The starting design was a 70-residue minibinder with three helices, modelled against the secreted effector protein SteB from Enterobacterales.

Target sequence: MPISICKHGAPFVVQHENRYGSGASQSSSLSKSIRHISNSHEEIKFISCYSANGACFSNAQMLANASGRPVIGYYGKINKLTASLDNSGRIFRPQHKLAANICYVGNRLLSAPVQLGFGLKHLLTCHSNGNVR

Starting binder sequence: GESGEESVAEAMARLIREHFRLMLKLLPVFVREYERRTGRKLNLSREKRERIVRAAMEDGNVERIVEILQ

Backbone model:
Amino acid sequence: MPISICKHGAPFVVQHENRYGSGASQSSSLSKSIRHISNSHEEIKFISCYSANGACFSNAQMLANASGRPVIGYYGKINKLTASLDNSGRIFRPQHKLAANICYVGNRLLSAPVQLGFGLKHLLTCHSNGNVR
Amino acid sequence: GESGEESVAEAMARLIREHFRLMLKLLPVFVREYERRTGRKLNLSREKRERIVRAAMEDGNVERIVEILQ
């Protein structure tokens, strides 16, 4: 049975269990939580902003590799209503082990400046100052 | 120009170390923007800068990456 996962996201970064981390580092835990809900090989709709961005380095590719299942990722900002009303998105399929390991490292490296920005943005929002993204 | 053979795992470990150095060079850009916006000084020591970059990279572990590639 198909399953939808809704998570806050940014390029190469996804929120899971109230923490932001690279799609690569979060994908194992995400995959395990999906297996508790659905133990099939059907598609996963990964409704997370920028989850398709970066193609083979994307968060959607990381989840496909970790879950062994096809994953639908989305370019740019996305919300639940937009994703549920049409078939927009790009399908990502699990990669061969060598390619998966290389892209895992790539996703982690690309995520680092995004995570740095998130840490400093948190400091800014503590005082009701304007947001910088 | 590398001497001798370098495995895929060793190349990835080297790239992670070089990325860490790059992130240390990028951190002042983020800090200057924060200080410009808030008027505050962060006064980050080298040790604090390294800890912040490591946290941003999720405490990347060269030995762990080598294990993943095998």

The binder's first helix lay along a helical, largely hydrophobic stretch of the target. Binder M12 and I16 rested on target V105, binder H19 hydrogen-bonded to the backbone of target L109, and binder M23, L27, F30 and Y34 covered the target surface from A112 to L124. Beyond that helix, binder R40 reached target H127, while the backbones of binder A56 and M57 hydrogen-bonded to target Q115 and R108, respectively.

All structures and binding outcomes here were predicted by computation, not measured. Each design made one replacement in the best design so far.

## Design 1: V66A

V66A shortened a valine in the binder's third helix that had no consistent contact with the target. Predicted affinity was essentially unchanged. The alanine made no lasting contact either, which probably explains the indifference, and the starting design was retained.

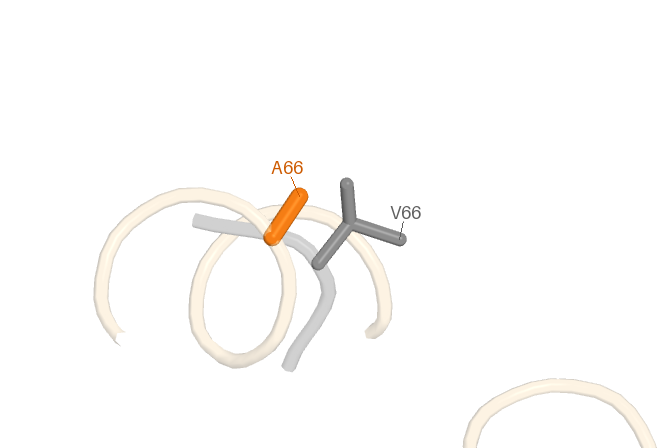
Binder replacement V66A, with the old side chain gray and the new one orange; target residues, blue in close-ups, are too distant to appear here. In every panel, a dashed line is a polar contact in that particular model; the text counts only contacts that most of the models share.

## Design 2: F30D

In the binder's first helix, F30 lay against target L116, G117 and L120. With F30D, the binder was predicted to bind more weakly. It could not be placed reliably on the target, but a small, charged aspartate would presumably be a poor cover for this hydrophobic patch.

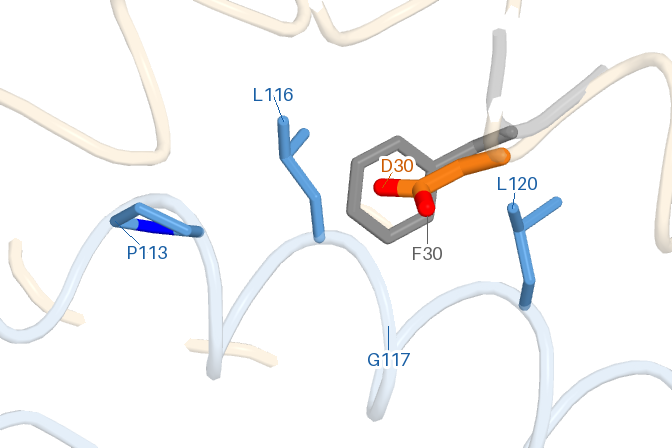
Binder F30D beside target P113, L116, G117 and L120.

## Design 3: I52V

I52V trimmed a side chain in the binder's second helix that only grazed target L116. Predicted affinity increased, and this became the best design so far. The valine still only brushed that leucine, but binder D59 now met target S25, and binder I65 met target G119. The smaller residue may have helped indirectly, by letting the following loop and third helix settle against the target.

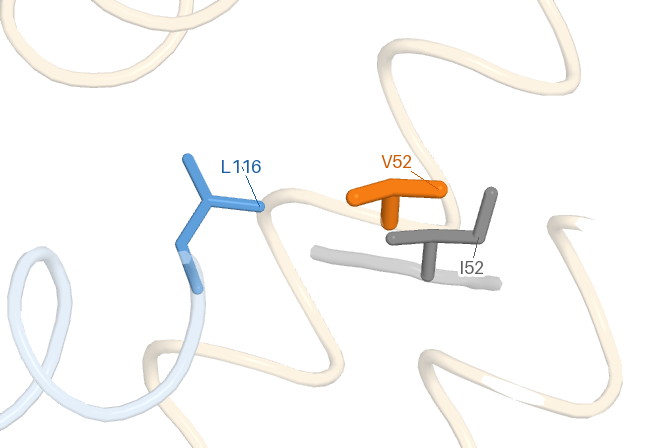
Binder I52V beside target L116.

## Design 4: H19L

Binder H19, in the first helix, rested on target L109 and hydrogen-bonded to its backbone. H19L lowered predicted affinity sharply, and no dependable bound arrangement emerged. Leucine offers hydrophobic bulk, but its side chain cannot form a hydrogen bond, suggesting that bulk alone was insufficient here.

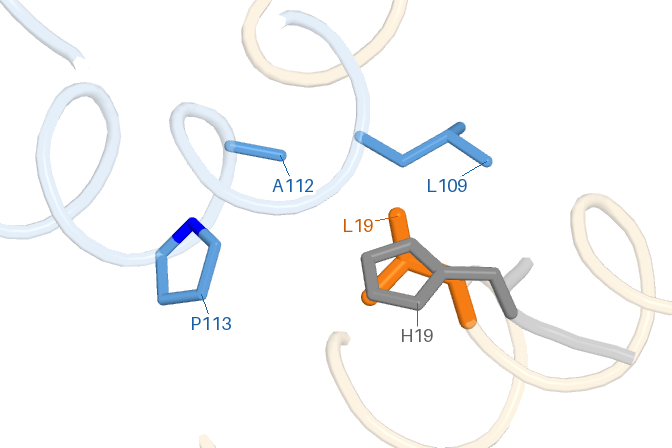
Binder H19L with target L109, A112 and P113.

## Design 5: H19G

H19G removed the same binder side chain, with its packing and hydrogen bond to target L109, altogether. This design was predicted to bind much more weakly. Glycine scarcely reached that leucine, and the contacts gained with I52V disappeared. New backbone hydrogen bonds from binder G60, N61 and V62 to target S25, Q115 and Y20, respectively, apparently could not make up for the histidine.

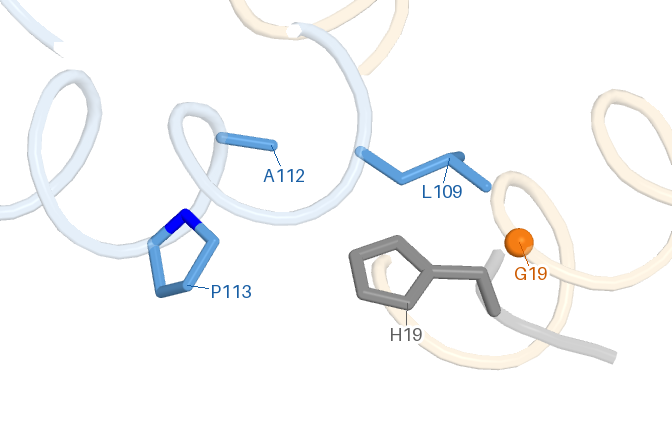
Binder H19G with target L109, A112 and P113.

## Design 6: N61S

Binder N61, in the loop before the third helix, lightly touched target Y20 and Q115. N61S left predicted affinity about where it was and was not kept. Serine hydrogen-bonded to target Q115 through both backbone and side chain, but such bonds may do little more than replace those made with water.

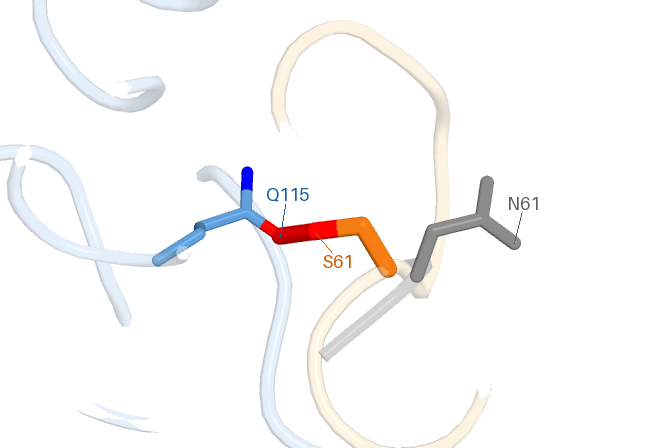
Binder N61S next to target Q115.

## Design 7: H19S

H19S put a small polar residue in place of the binder histidine that lay on target L109 and bonded to its backbone. Predicted affinity fell steeply, and the binder's placement was uncertain. Serine can form hydrogen bonds but was probably too short. Together, the leucine, glycine and serine variants suggested that this position needed both reach and polarity.

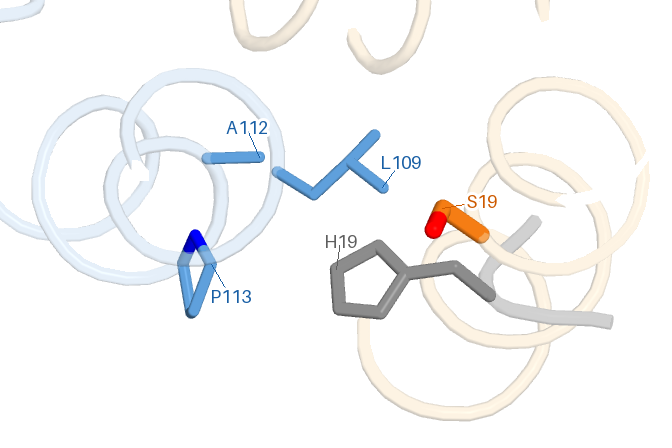
Binder H19S with target L109, A112 and P113.

## Design 8: D59L

Binder D59, in the loop after the second helix, sat against target S25. D59L decreased predicted affinity. The leucine's backbone hydrogen-bonded to that serine, and the backbone of binder N61 gained a bond to target Q115. Even so, a hydrophobic side chain probably suited this polar area, near target R108, less well than aspartate.

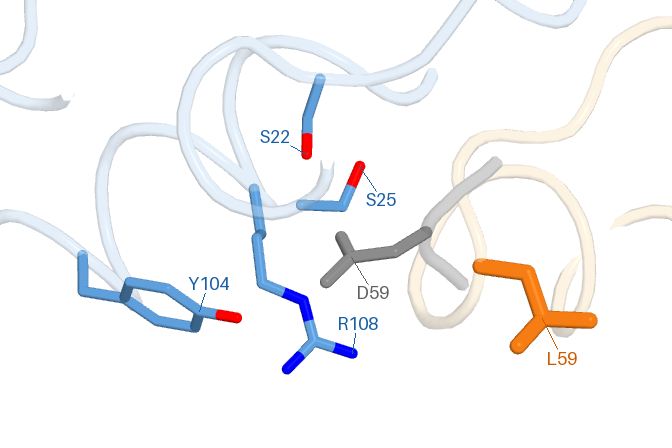
Binder D59L among target S22, S25, Y104 and R108.

## Design 9: R40V

R40V replaced the arginine in the loop after the binder's first helix, which both leaned on target H127 and hydrogen-bonded to it. Weaker binding was predicted. Valine still touched the histidine but made no hydrogen bond, and binder F30 lost contact with target P113. Arginine's long, polar side chain seemed the better match.

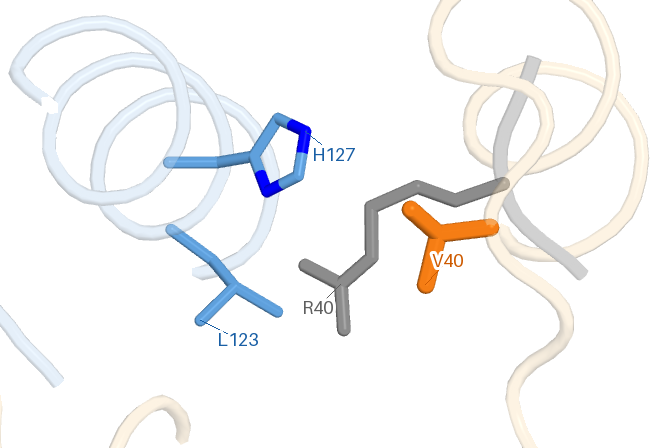
Binder R40V near target L123 and H127.

## Design 10: A56I

In the binder's second helix, A56 nestled against target A112 and L116, its backbone hydrogen-bonded to target Q115. A56I brought a large decrease in predicted affinity. No reliable complex was obtained, though a branched side chain plausibly crowded a spot where the two proteins came close.

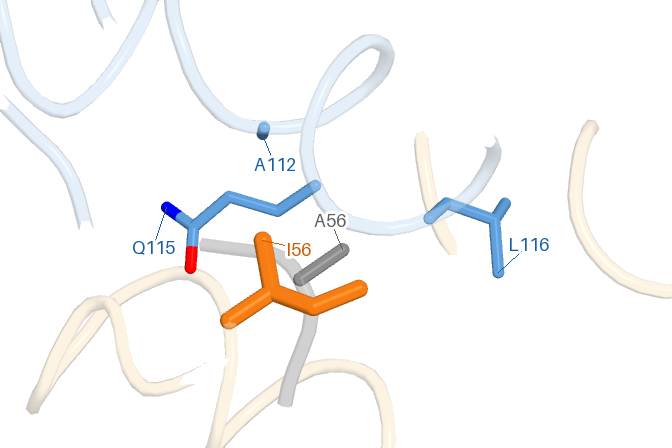
Binder A56I facing target A112, Q115 and L116.

## Design 11: I65H

I65H changed a residue in the binder's third helix that contacted target Q115 and G119. The design was predicted to bind far more weakly, and its position on the target was unresolved. Histidine's polar ring may have fitted the shallow surface around the glycine less well than isoleucine did.

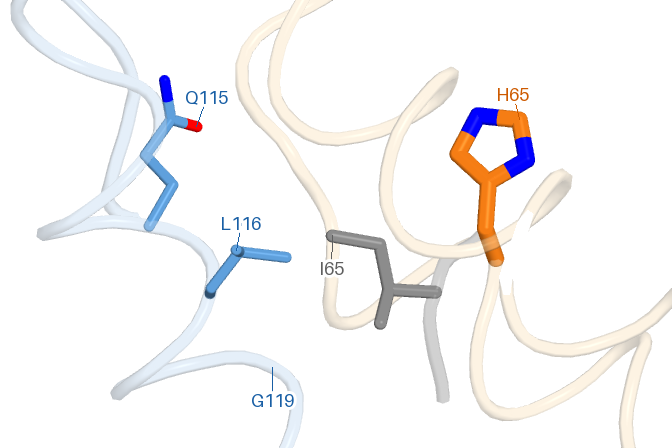
Binder I65H facing target Q115, L116 and G119.

## Design 12: A56M

A56M placed a long, flexible side chain where the binder's alanine met target A112 and L116 and made a backbone hydrogen bond to target Q115. Predicted affinity dropped greatly, with no trustworthy bound structure. Since both methionine and isoleucine fared badly, size was a likelier problem than branching.

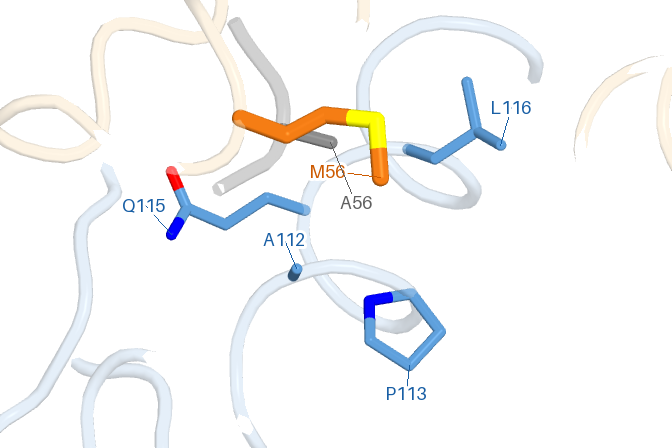
Binder A56M facing target A112, P113, Q115 and L116.

## Design 13: V66A

V66A was made again, now in the binder carrying I52V, where V66 touched target G119, H122 and L123. The result was predicted to bind much more tightly and became the best design so far, carrying both replacements forward.

Alanine kept the contacts with target H122 and L123, though not with G119. Elsewhere, binder M12 reached target I102, and binder D59 settled against target S22 and hydrogen-bonded to its backbone. A smaller side chain probably let the whole binder seat better. The same replacement had been neutral when this position made no lasting contact, so an edit can be worth revisiting once its surroundings change.

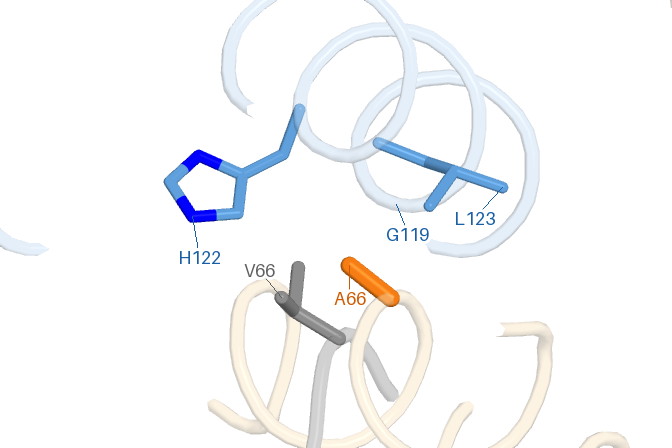
Binder V66A beside target G119, H122 and L123.

## Design 14: I65L

Binder I65, in the third helix, now rested on target L116 and G119. I65L, which kept the size but moved the branch point, decreased predicted affinity markedly. Leucine touched target Q115 instead, and although binder A56 gained target A112, binder V8 lost target L98. Taken with the histidine variant, this suggested that isoleucine's particular shape mattered.

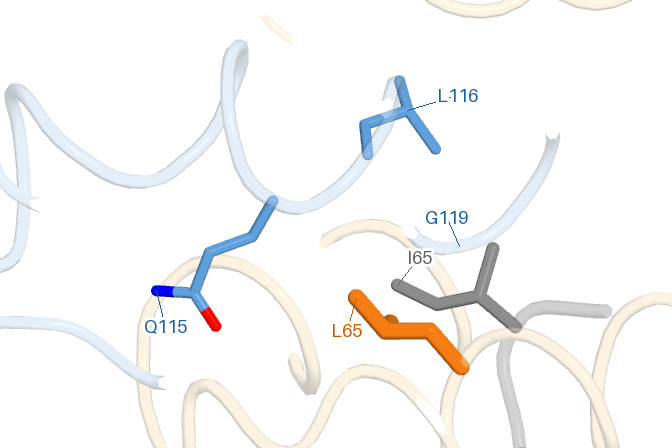
Binder I65L facing target Q115, L116 and G119.

## Design 15: D59E

D59E lengthened the binder's loop aspartate, which by now hydrogen-bonded to target S22, S25 and Q115 and formed a salt bridge with target R108. Much weaker binding was predicted. Glutamate touched target S25 and hydrogen-bonded to target Y104, but the earlier network was gone, as was the backbone bond from binder G60 to target Q115. The charge was unchanged, so the extra length probably carried it out of position.

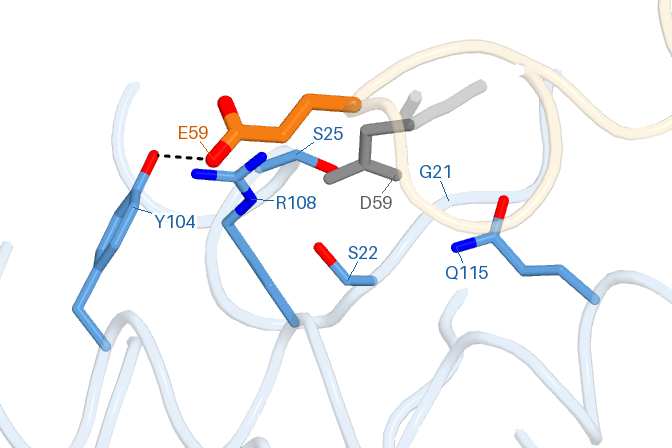
Binder D59E among target G21, S22, S25, Y104, R108 and Q115.

## Design 16: G4E

Binder G4, in the loop before the first helix, had no persistent contact with the target. With G4E, predicted affinity stayed about the same, and the replacement was not carried forward. Glutamate likewise found no steady partner, probably because it lay outside the interface. Binder L15 gained contact with target L109, while binder V8 lost target I102.

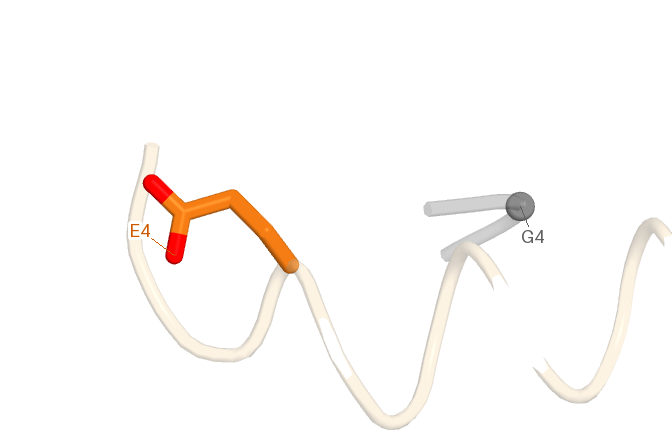
Binder G4E, with the old binder laid onto the new pose and no target residue near enough to draw.

## Design 17: F30L

F30L replaced the ring in the binder's first helix that spanned target P113, L116, G117 and L120. Predicted affinity decreased. Leucine reached only target L116, and despite some new packing elsewhere, binder M23 lost target L116 and binder D59 lost its bond to the backbone of target S22. As with aspartate, the likely cost was the broad coverage that the ring had provided.

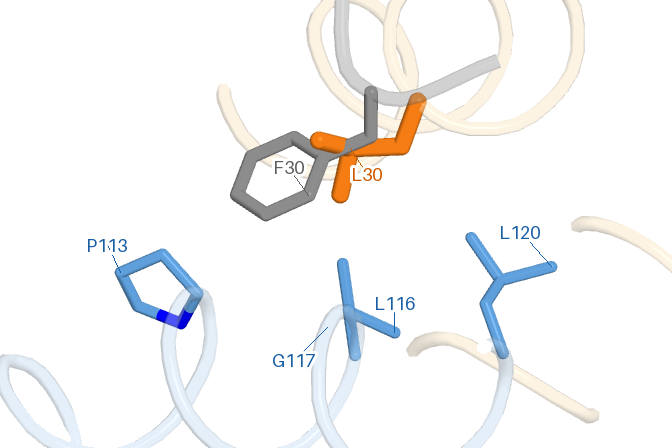
Binder F30L beside target P113, L116, G117 and L120.

## The best design and what the predictions favored

Design 13, combining I52V and V66A, was the best overall. Its interface was modelled with confidence, and it was predicted to bind far more tightly than the starting design.

Final binder sequence: GESGEESVAEAMARLIREHFRLMLKLLPVFVREYERRTGRKLNLSREKRERVVRAAMEDGNVERIAEILQ

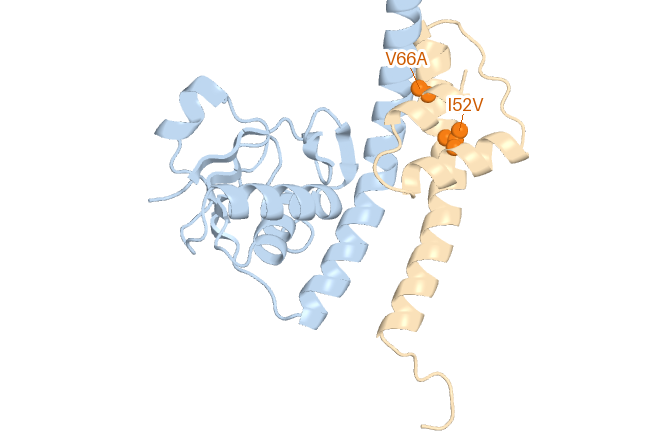
The whole final complex, with the target pale blue, the binder pale orange and the changed binder side chains, V52 and A66, as orange spheres.

The predictions favored a binder that covered the target's hydrophobic helical face, using V8, M12, I16, M23, L27, F30 and Y34 from its first helix and V62, I65, A66 and L69 from its third. Among the binder positions tested, they preferred a broad aromatic ring at 30, isoleucine at 65 and small side chains at 52, 56 and 66, with alanine at 66 helping only once valine occupied 52.

They also favored polar side chains of suitable reach: binder H19 for the backbone of target L109, binder R40 for target H127, and binder D59 for target S22, S25, R108 and Q115. They weighed against bulk at binder position 56, a charged or smaller residue at 30, and the loss of those polar anchors. Even the conservative replacements I65L and D59E carried large predicted costs, so shape and length appeared to matter as much as chemical class.